Student: The target is a DNA methyltransferase from Pseudomonadota, possibly a single domain of it.

Target sequence: MRDHAKTTFARQLRRAMTPAEHHLWARLRQRQLGGCRFRRQHPLGPYIVDFACLEKHLVVEVDGSGHLDSVADVGRDDWLRQHGFTVVRCWNHDVLDRTELVLEVILGALG

Starting minibinder: MSRYERLESVEVRPDWTVRLVLYRDRRTGEFEGAGITERAGRRELLRLLPELIEALEALARRRPDLREAVEVGIRDARRLEREMRRRLAQ

Computed backbone of the complex, before any changes:
């Protein structure tokens, strides 16, 4: 019954953001950082990214948990690179404990 | 005024940009390193971290005034390396 054309995205959209993702989004939304429009849980090609500023070809990923180096991870990284995206990766504890530093890193990447 | 002063950055590989930026916290005077990956994937970041550390050591030789900040950057890079290796083992 739940299987429709957007089943993968619907499942992903039902995931709650982590506390770190919520914390960072509160600082990115509504053009708060450098006047740039960020979107959360944004479809980008065949993938979903944590945060994206499409105007600057910037993706921000919060790495809190999970496994590295699956075949899907390699394909995703290659796709983003091929399409000109810059990826800023932030760790969960840095987002929560050193928030202003994380924002400075993102702001520098927007520039 | 921004809380963090950017001091220097170190980059590895033009086709696989891995960058670490050294900051000073203006409120405390403490140094901080923030590792970023601009165009490299997670596997490539782990593979390039030793080269990043070597580049940080070279920076400290070129700029002795930044030695303390560089040592913080190296500790941050090594922490990142350990975290990523742990994830690979899972």
């Amino acid at each position: 019954m739940r299987d429709h054309a957007k089943t993968t995205f619907a499942r992903q959209l039902r995931r709650a953001m982590t506390p770190a993702e919520h914390h960072l989004w509160a600082r990115l939304r509504q053009r708060q950082l450098g006047g740039c429009r960020f979107r959360r849980q944004h479809p980008l090609g065949p993938y979903i990214v944590d945060f994206a500023c499409l105007e600057k070809h910037l993706v921000v990923e919060v790495d809190g948990s999970g496994h590295l180096d699956s075949v899907a991870d390699v394909g995703r990284d290659d796709w983003l690179r091929q399409h000109g995206f810059t990826v800023v990766r932030c760790w969960n504890h840095d987002v929560l404990d050193r928030t202003e530093l994380v924002l400075e890193v993102i702001l520098g990447a927007l520039g | 005024m921004s809380r963090y002063e950017r001091l220097e950055s170190v980059e590895v590989r033009p086709d696989w940009t891995v960058r670490l930026v050294l900051y000073r916290d203006r409120r405390t005077g403490e140094f901080e390193g923030a590792g970023i990956t601009e165009r490299a994937g997670r596997r490539e970041l782990l593979r390039l971290l030793p080269e990043l550390i070597e580049a940080l050591e070279a920076l400290a030789r070129r700029r002795p005034d930044l030695r303390e900040a560089v040592e913080v950057g190296i500790r941050d890079a090594r922490r990142l390396e350990r975290e990523m290796r742990r994830r690979l083992a899972q």

Tutor: The structures and all effects on binding are computed predictions, not measurements.

Student: What comes of changing the binder's glutamate 32 to valine and aspartate 76 to asparagine?

Tutor: The pair is predicted to strengthen binding and becomes the parent, the design that further changes build on. In the third strand, Val32 gives up a salt bridge to target Arg98 but lies against it and Leu101. In the second helix, Asp76 only grazed Arg98, whereas Asn76 meets target Trp91 and hydrogen-bonds to His93 and Asp94, perhaps because a neutral amide avoids repelling Asp94. The binder also shifts, adding backbone hydrogen bonds, so neither change gets sole credit.

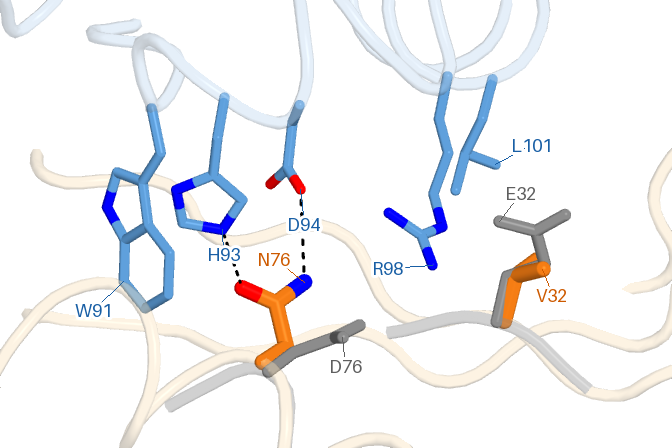
Glutamate 32 to valine and aspartate 76 to asparagine, with old side chains gray, new ones orange, and target Trp91, His93, Asp94, Arg98 and Leu101 blue. In every panel, a dashed line is a polar contact in that particular model; only those that persist from model to model count as bonds in the text.

Student: And tyrosine 4 to lysine, in the first strand?

Tutor: It ranks far lower. Tyr4 rests against target Glu100, Leu101 and Glu104, and with lysine no reliable binding arrangement emerges. A positive charge might seem to suit those glutamates, but the ring's broad surface probably matters more.

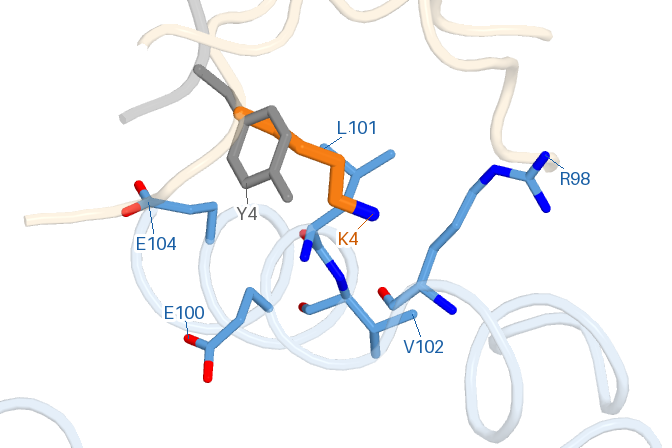
Tyrosine 4 to lysine, near target Glu100, Leu101 and Glu104.

Student: What about glycine 35 to glutamine with arginine 43 to asparagine?

Tutor: The predicted effect is strongly negative. Gly35, in the fourth strand, makes a backbone hydrogen bond to target Asp94, while Arg43, in the first helix, only brushes target Leu68. The variant's placement is uncertain. Glutamine may crowd the strand, though either change could be responsible.

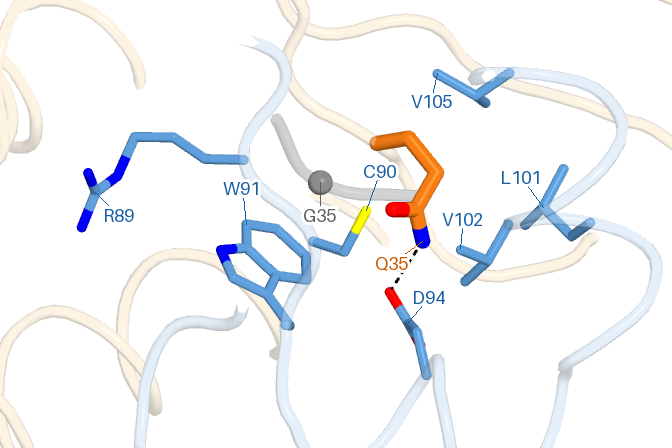
Glycine 35 to glutamine, near target Trp91, Asp94 and Leu101.

Student: Leucine 52 to glycine, in the first helix?

Tutor: That is predicted to weaken binding greatly. Leu52 touches target Trp91, and without it the binder finds no convincing fit. Glycine removes a hydrophobic side chain and may also loosen the helix.

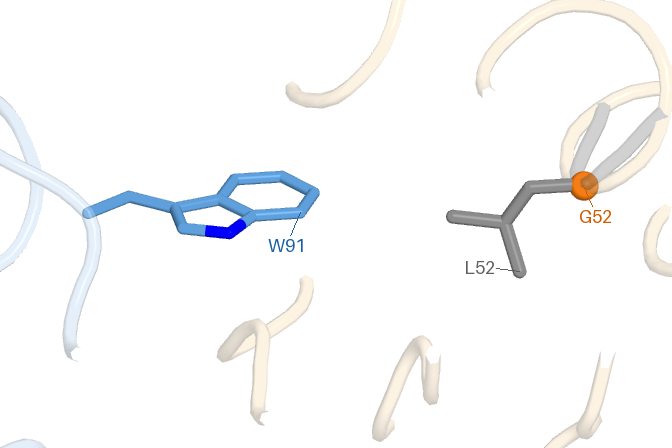
Leucine 52 to glycine, near target Trp91.

Student: How do tyrosine 4 to leucine and tyrosine 23 to glutamine fare?

Tutor: They underperform badly in silico. Tyr4 and the second strand's Tyr23 both cover target Leu101, and without them the docking is unreliable. Losing aromatic cover is a plausible cause, though their shares cannot be separated.

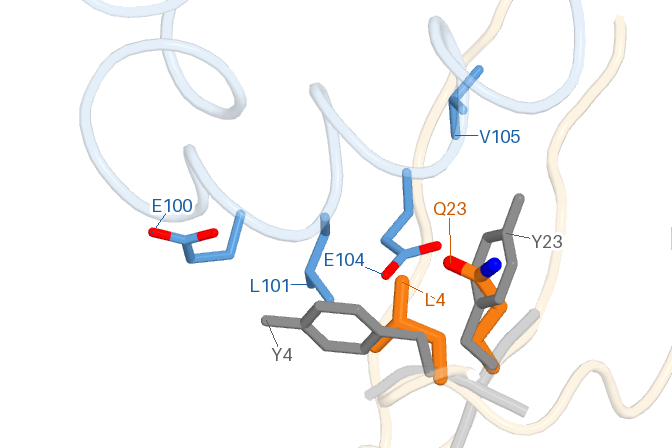
Tyrosine 4 to leucine and tyrosine 23 to glutamine, near target Glu100, Leu101, Glu104 and Val105.

Student: Isoleucine 36 to tryptophan and threonine 37 to isoleucine, both in the fourth strand?

Tutor: This step ranks far below the parent. Ile36 contacts target Val105, while Thr37 pairs its backbone with target Arg89 and hydrogen-bonds to Trp91. No dependable complex is predicted. Tryptophan may be too bulky, and isoleucine lacks threonine's hydroxyl.

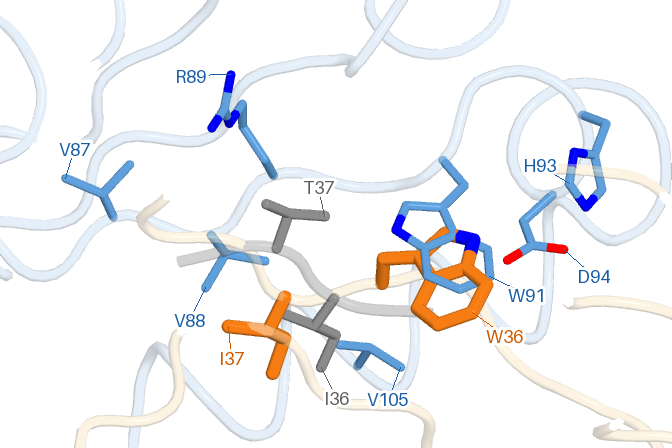
Isoleucine 36 to tryptophan and threonine 37 to isoleucine, near target Arg89, Trp91 and Val105.

Student: Glycine 35 to arginine with glutamate 38 to tyrosine?

Tutor: They are predicted to impair binding. In the parent, these fourth-strand residues make backbone hydrogen bonds to target Asp94 and Arg81, respectively. The variant cannot be placed with confidence, so crowding at position 35 remains only a suspicion.

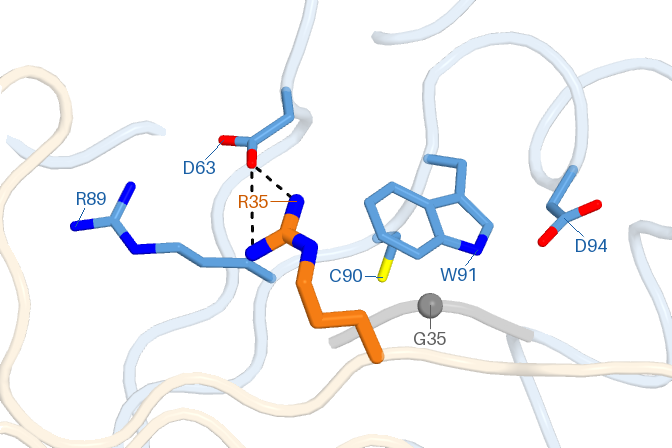
Glycine 35 to arginine, near target Arg89, Trp91 and Asp94.

Student: Arginine 79 to glycine, in the second helix?

Tutor: The predicted effect is large and negative. Arg79 lies against target His93 and forms a salt bridge with Asp97. Glycine can do neither and may destabilize the helix, which could explain why no clear binding mode remains.

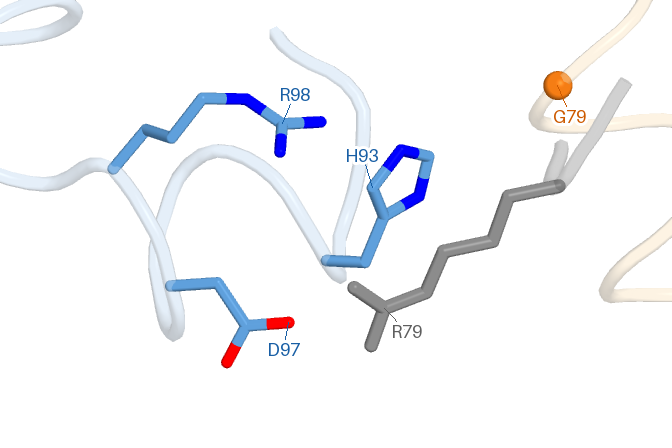
Arginine 79 to glycine, near target His93, Asp97 and Arg98.

Student: Glycine 35 to asparagine with arginine 67 to alanine?

Tutor: Again the variant ranks far lower, with its position unresolved. Arg67, in the second helix, has no lasting contact with the target, which points toward Gly35. Every replacement there has lost, suggesting little room for a side chain, though each came with another change.

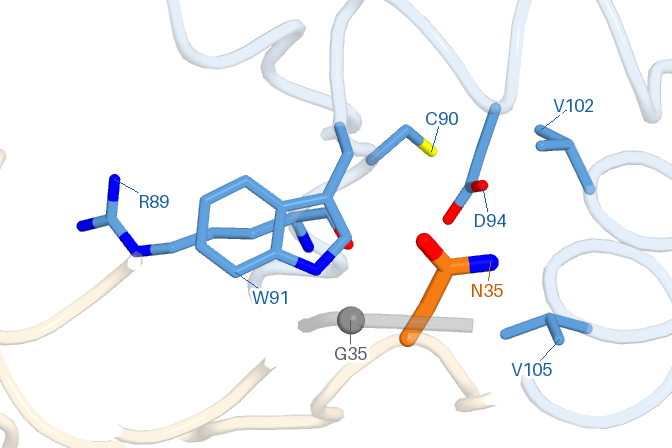
Glycine 35 to asparagine, near target Arg89, Cys90, Trp91 and Asp94.

Student: What does glycine 33 to serine do?

Tutor: It outperforms the parent in silico and is kept. This loop residue skims target Asp94, Arg98 and Leu101 as glycine, and just Asp94 and Leu101 as serine. Those contacts don't explain the gain, though serine might stiffen the backbone.

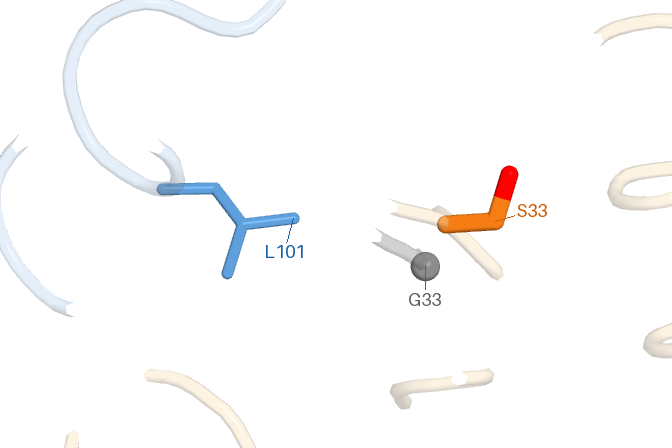
Glycine 33 to serine, near target Leu101.

Student: Tryptophan 16 to glutamate with glutamate 44 to aspartate?

Tutor: The predicted effect is positive, and both carry forward. Position 16, in a loop, stays clear of the target, and Asp44, in the first helix, adds only a faint touch on target Val74. The interface offers no clear explanation.

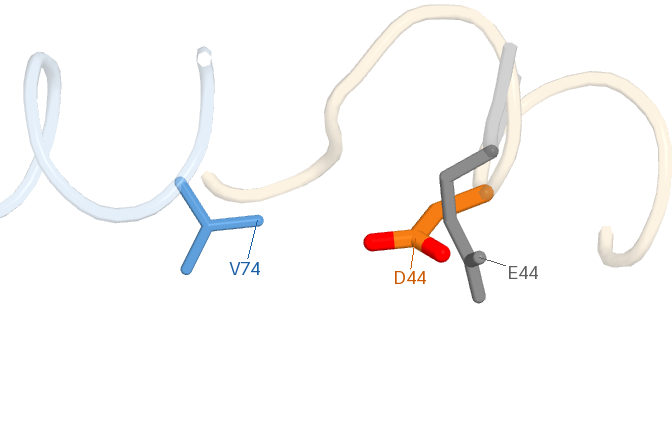
Glutamate 44 to aspartate, near target Val74.

Student: Arginine 42 to proline, with aspartate 44 back to glutamate?

Tutor: This is predicted to improve binding, giving a new parent. In the first helix, Pro42 trades salt bridges with target Asp63 and Asp73 for contact with Asp77, while Glu44 leaves Val74. The binder slides: Ile36 pairs its backbone with target Arg89, Ala34 meets Asp94 and Thr37 meets Val88. Meanwhile Tyr4 loses target Glu104, Leu20 loses Trp91, and Gly35 loses its bond to Asp94. Proline's rigidity near the helix start may favor this alignment.

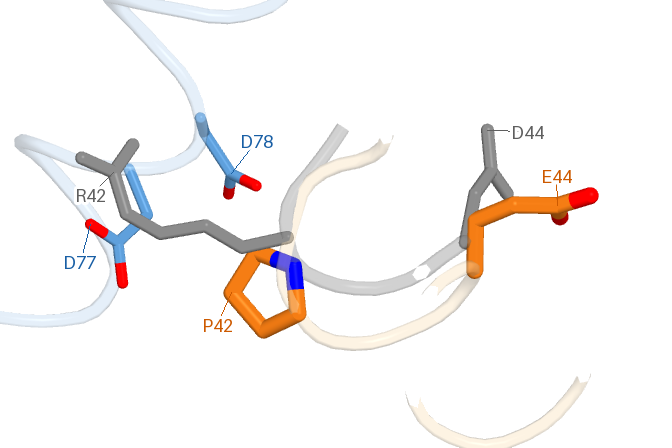
Arginine 42 to proline and aspartate 44 to glutamate, near target Asp77 and Asp78.

Student: Glutamate 30 to lysine with arginine 87 to isoleucine?

Tutor: They are predicted to weaken binding sharply. The third strand's Glu30 loses its salt bridge to target Arg98, and the second helix's Arg87 loses one to target Asp77. The binder docks differently, with Ile87 against target Gly64, Gly66 and Leu68. Either broken charge pair could contribute.

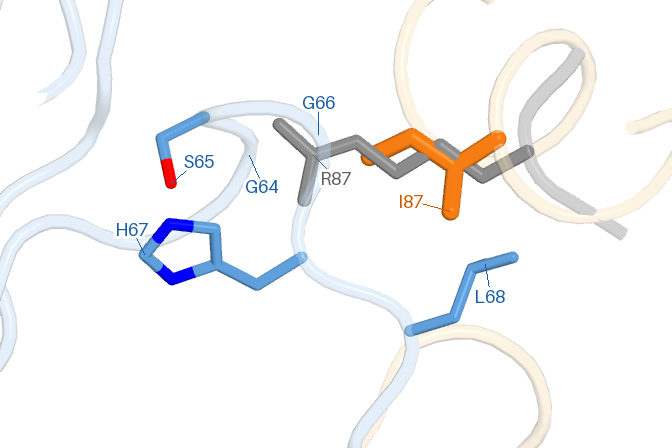
Arginine 87 to isoleucine, near target Gly64, Gly66 and Leu68.

Student: Glutamate 68 to proline, in the second helix?

Tutor: It ranks lower. Neither side chain engages the target, so proline probably acts by distorting the helix. The binder slips toward its earlier alignment, regaining Gly35's bond to target Asp94 but losing Ile36's pairing with Arg89 and Ser2's hydrogen bond to Glu104.

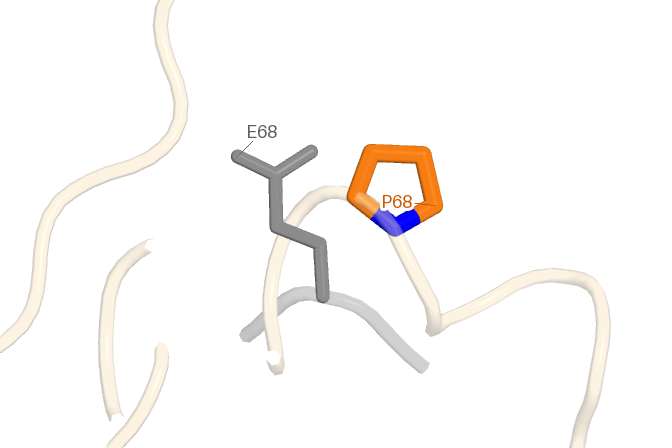
Glutamate 68 to proline, with no target residue close enough to be drawn.

Student: And proline 42 to alanine?

Tutor: The variant underperforms in silico. Ala42 leaves target Asp77 and scarcely reaches Leu68, and the binder slips back in the same way. This change isolates Pro42, supporting the idea that its ring helps hold the newer alignment.

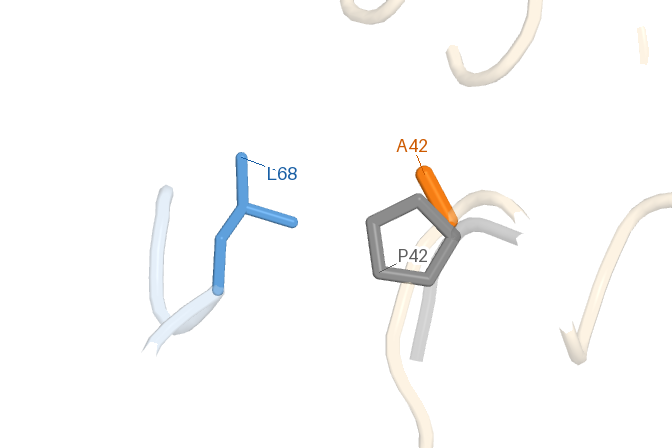
Proline 42 to alanine, near target Leu68.

Student: Isoleucine 36 to valine with proline 42 to asparagine?

Tutor: The predicted effect is negative. Ile36 pairs with target Arg89 and leans on Trp91, but the shorter Val36 hardly reaches either. Asn42 lands on target Leu68 instead of Asp77 as the binder reorients. Losing proline might alone account for this.

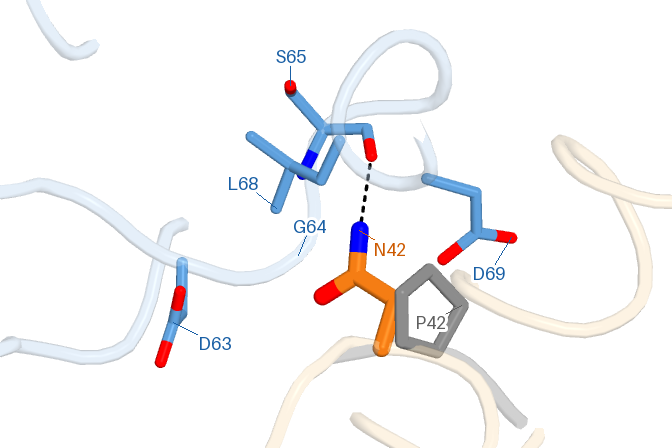
Proline 42 to asparagine, near target Asp63, Leu68 and Asp69.

Student: Arginine 79 to isoleucine?

Tutor: That is predicted to impair binding. In this parent, Arg79 lies against target Trp91 and hydrogen-bonds to His93. Isoleucine merely touches His93, and the binder shifts, losing Ile36's backbone pairing. Taken with the glycine result, this suggests a need for a long side chain with a polar tip.

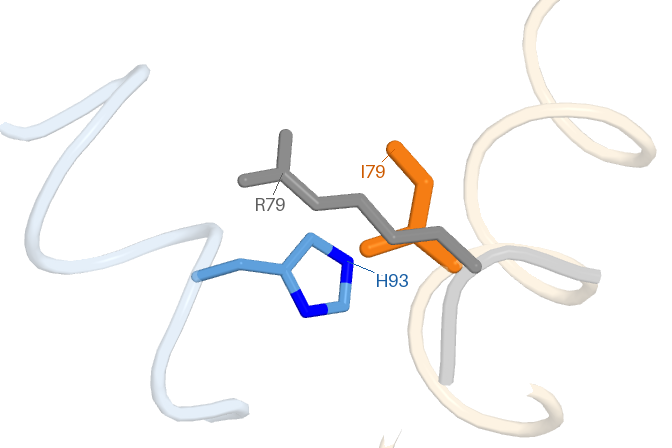
Arginine 79 to isoleucine, near target His93.

Student: Serine 2 to arginine with glutamate 38 to phenylalanine?

Tutor: Together they rank higher and become the parent. In the N-terminal loop, Arg2 makes a salt bridge with target Glu104 where serine made a hydrogen bond. Phe38 gives up a salt bridge to target Arg89, keeps the backbone pairing with Val87, and adds nonpolar contact there. The binder's Glu83 now pairs with Arg89, perhaps compensating, while Glu44 pairs with target Arg81 and Tyr4 regains Glu104. Either change could drive the gain.

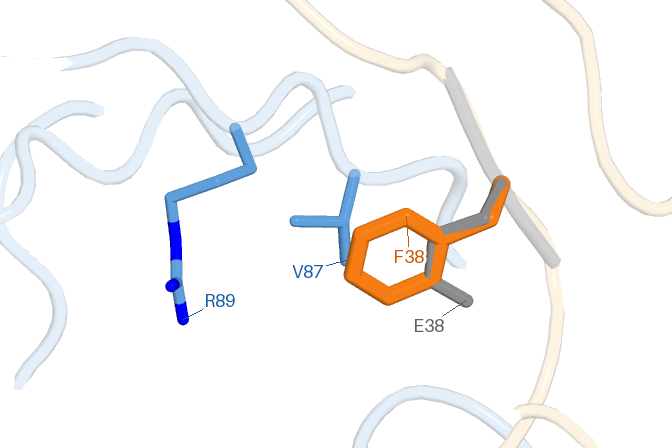
Glutamate 38 to phenylalanine, near target Val87 and Arg89.

Student: What about phenylalanine 38 to valine?

Tutor: It is predicted to weaken binding. The backbone pairing with target Val87 survives, but the smaller side chain meets Arg89 instead. The binder's Asn76 and Leu80 also lose contact with target Trp91 and Arg89, respectively, which new contacts from Glu83 and Arg87 apparently don't offset. Phenylalanine's reach seems useful.

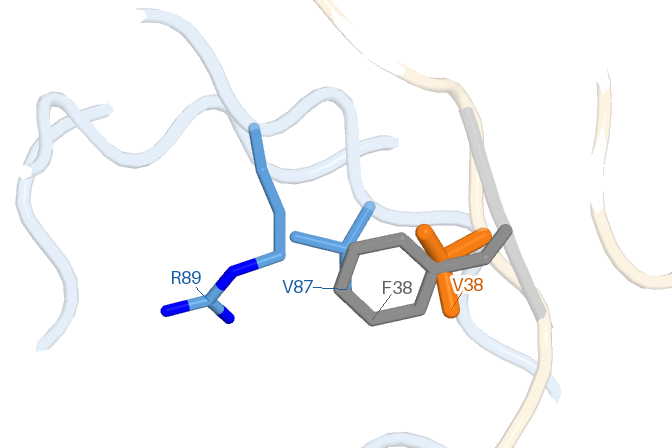
Phenylalanine 38 to valine, near target Val87 and Arg89.

Student: Which design comes out best overall?

Tutor: The one carrying Arg2, Glu16, Val32, Ser33, Phe38, Pro42 and Asn76. It ranks far above the start, and its interface is predicted with confidence.

Its sequence: MRRYERLESVEVRPDETVRLVLYRDRRTGEFVSAGITFRAGPRELLRLLPELIEALEALARRRPDLREAVEVGIRNARRLEREMRRRLAQ

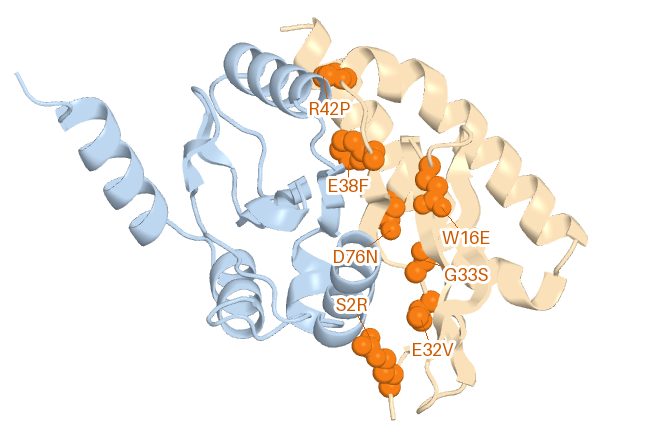
The whole final complex, with the target pale blue, the binder pale orange, and side chains that differ from the start as orange spheres.

Student: So what does this target want from a binder?

Tutor: The predictions favor a strand that pairs with the target's own, through the backbones of binder Ile36 and Phe38 to target Arg89 and Val87. They prefer a large nonpolar side chain at 38, proline at 42, and probably glycine at 35.

Around target Leu101, they favor aromatic and hydrophobic cover from binder Tyr4, Tyr23, Val32 and Ala34. Target Trp91 gathers binder Ile36, Asn76, Arg79 and Leu80, with arginine preferred at 79, and Leu52 is worth keeping. Complementary charges complete the interface: binder Arg2 with target Glu104, Glu44 with Arg81, Glu83 with Arg89, and Arg87 with Asp73 and Asp77, although none was changed in isolation.

The predictions argue against stripping the tyrosine rings, adding bulk at 35, or putting glycine at 52 or 79 or proline at 68. They also warn against simply collecting salt bridges, since several favorable steps give one up while gaining close contact elsewhere.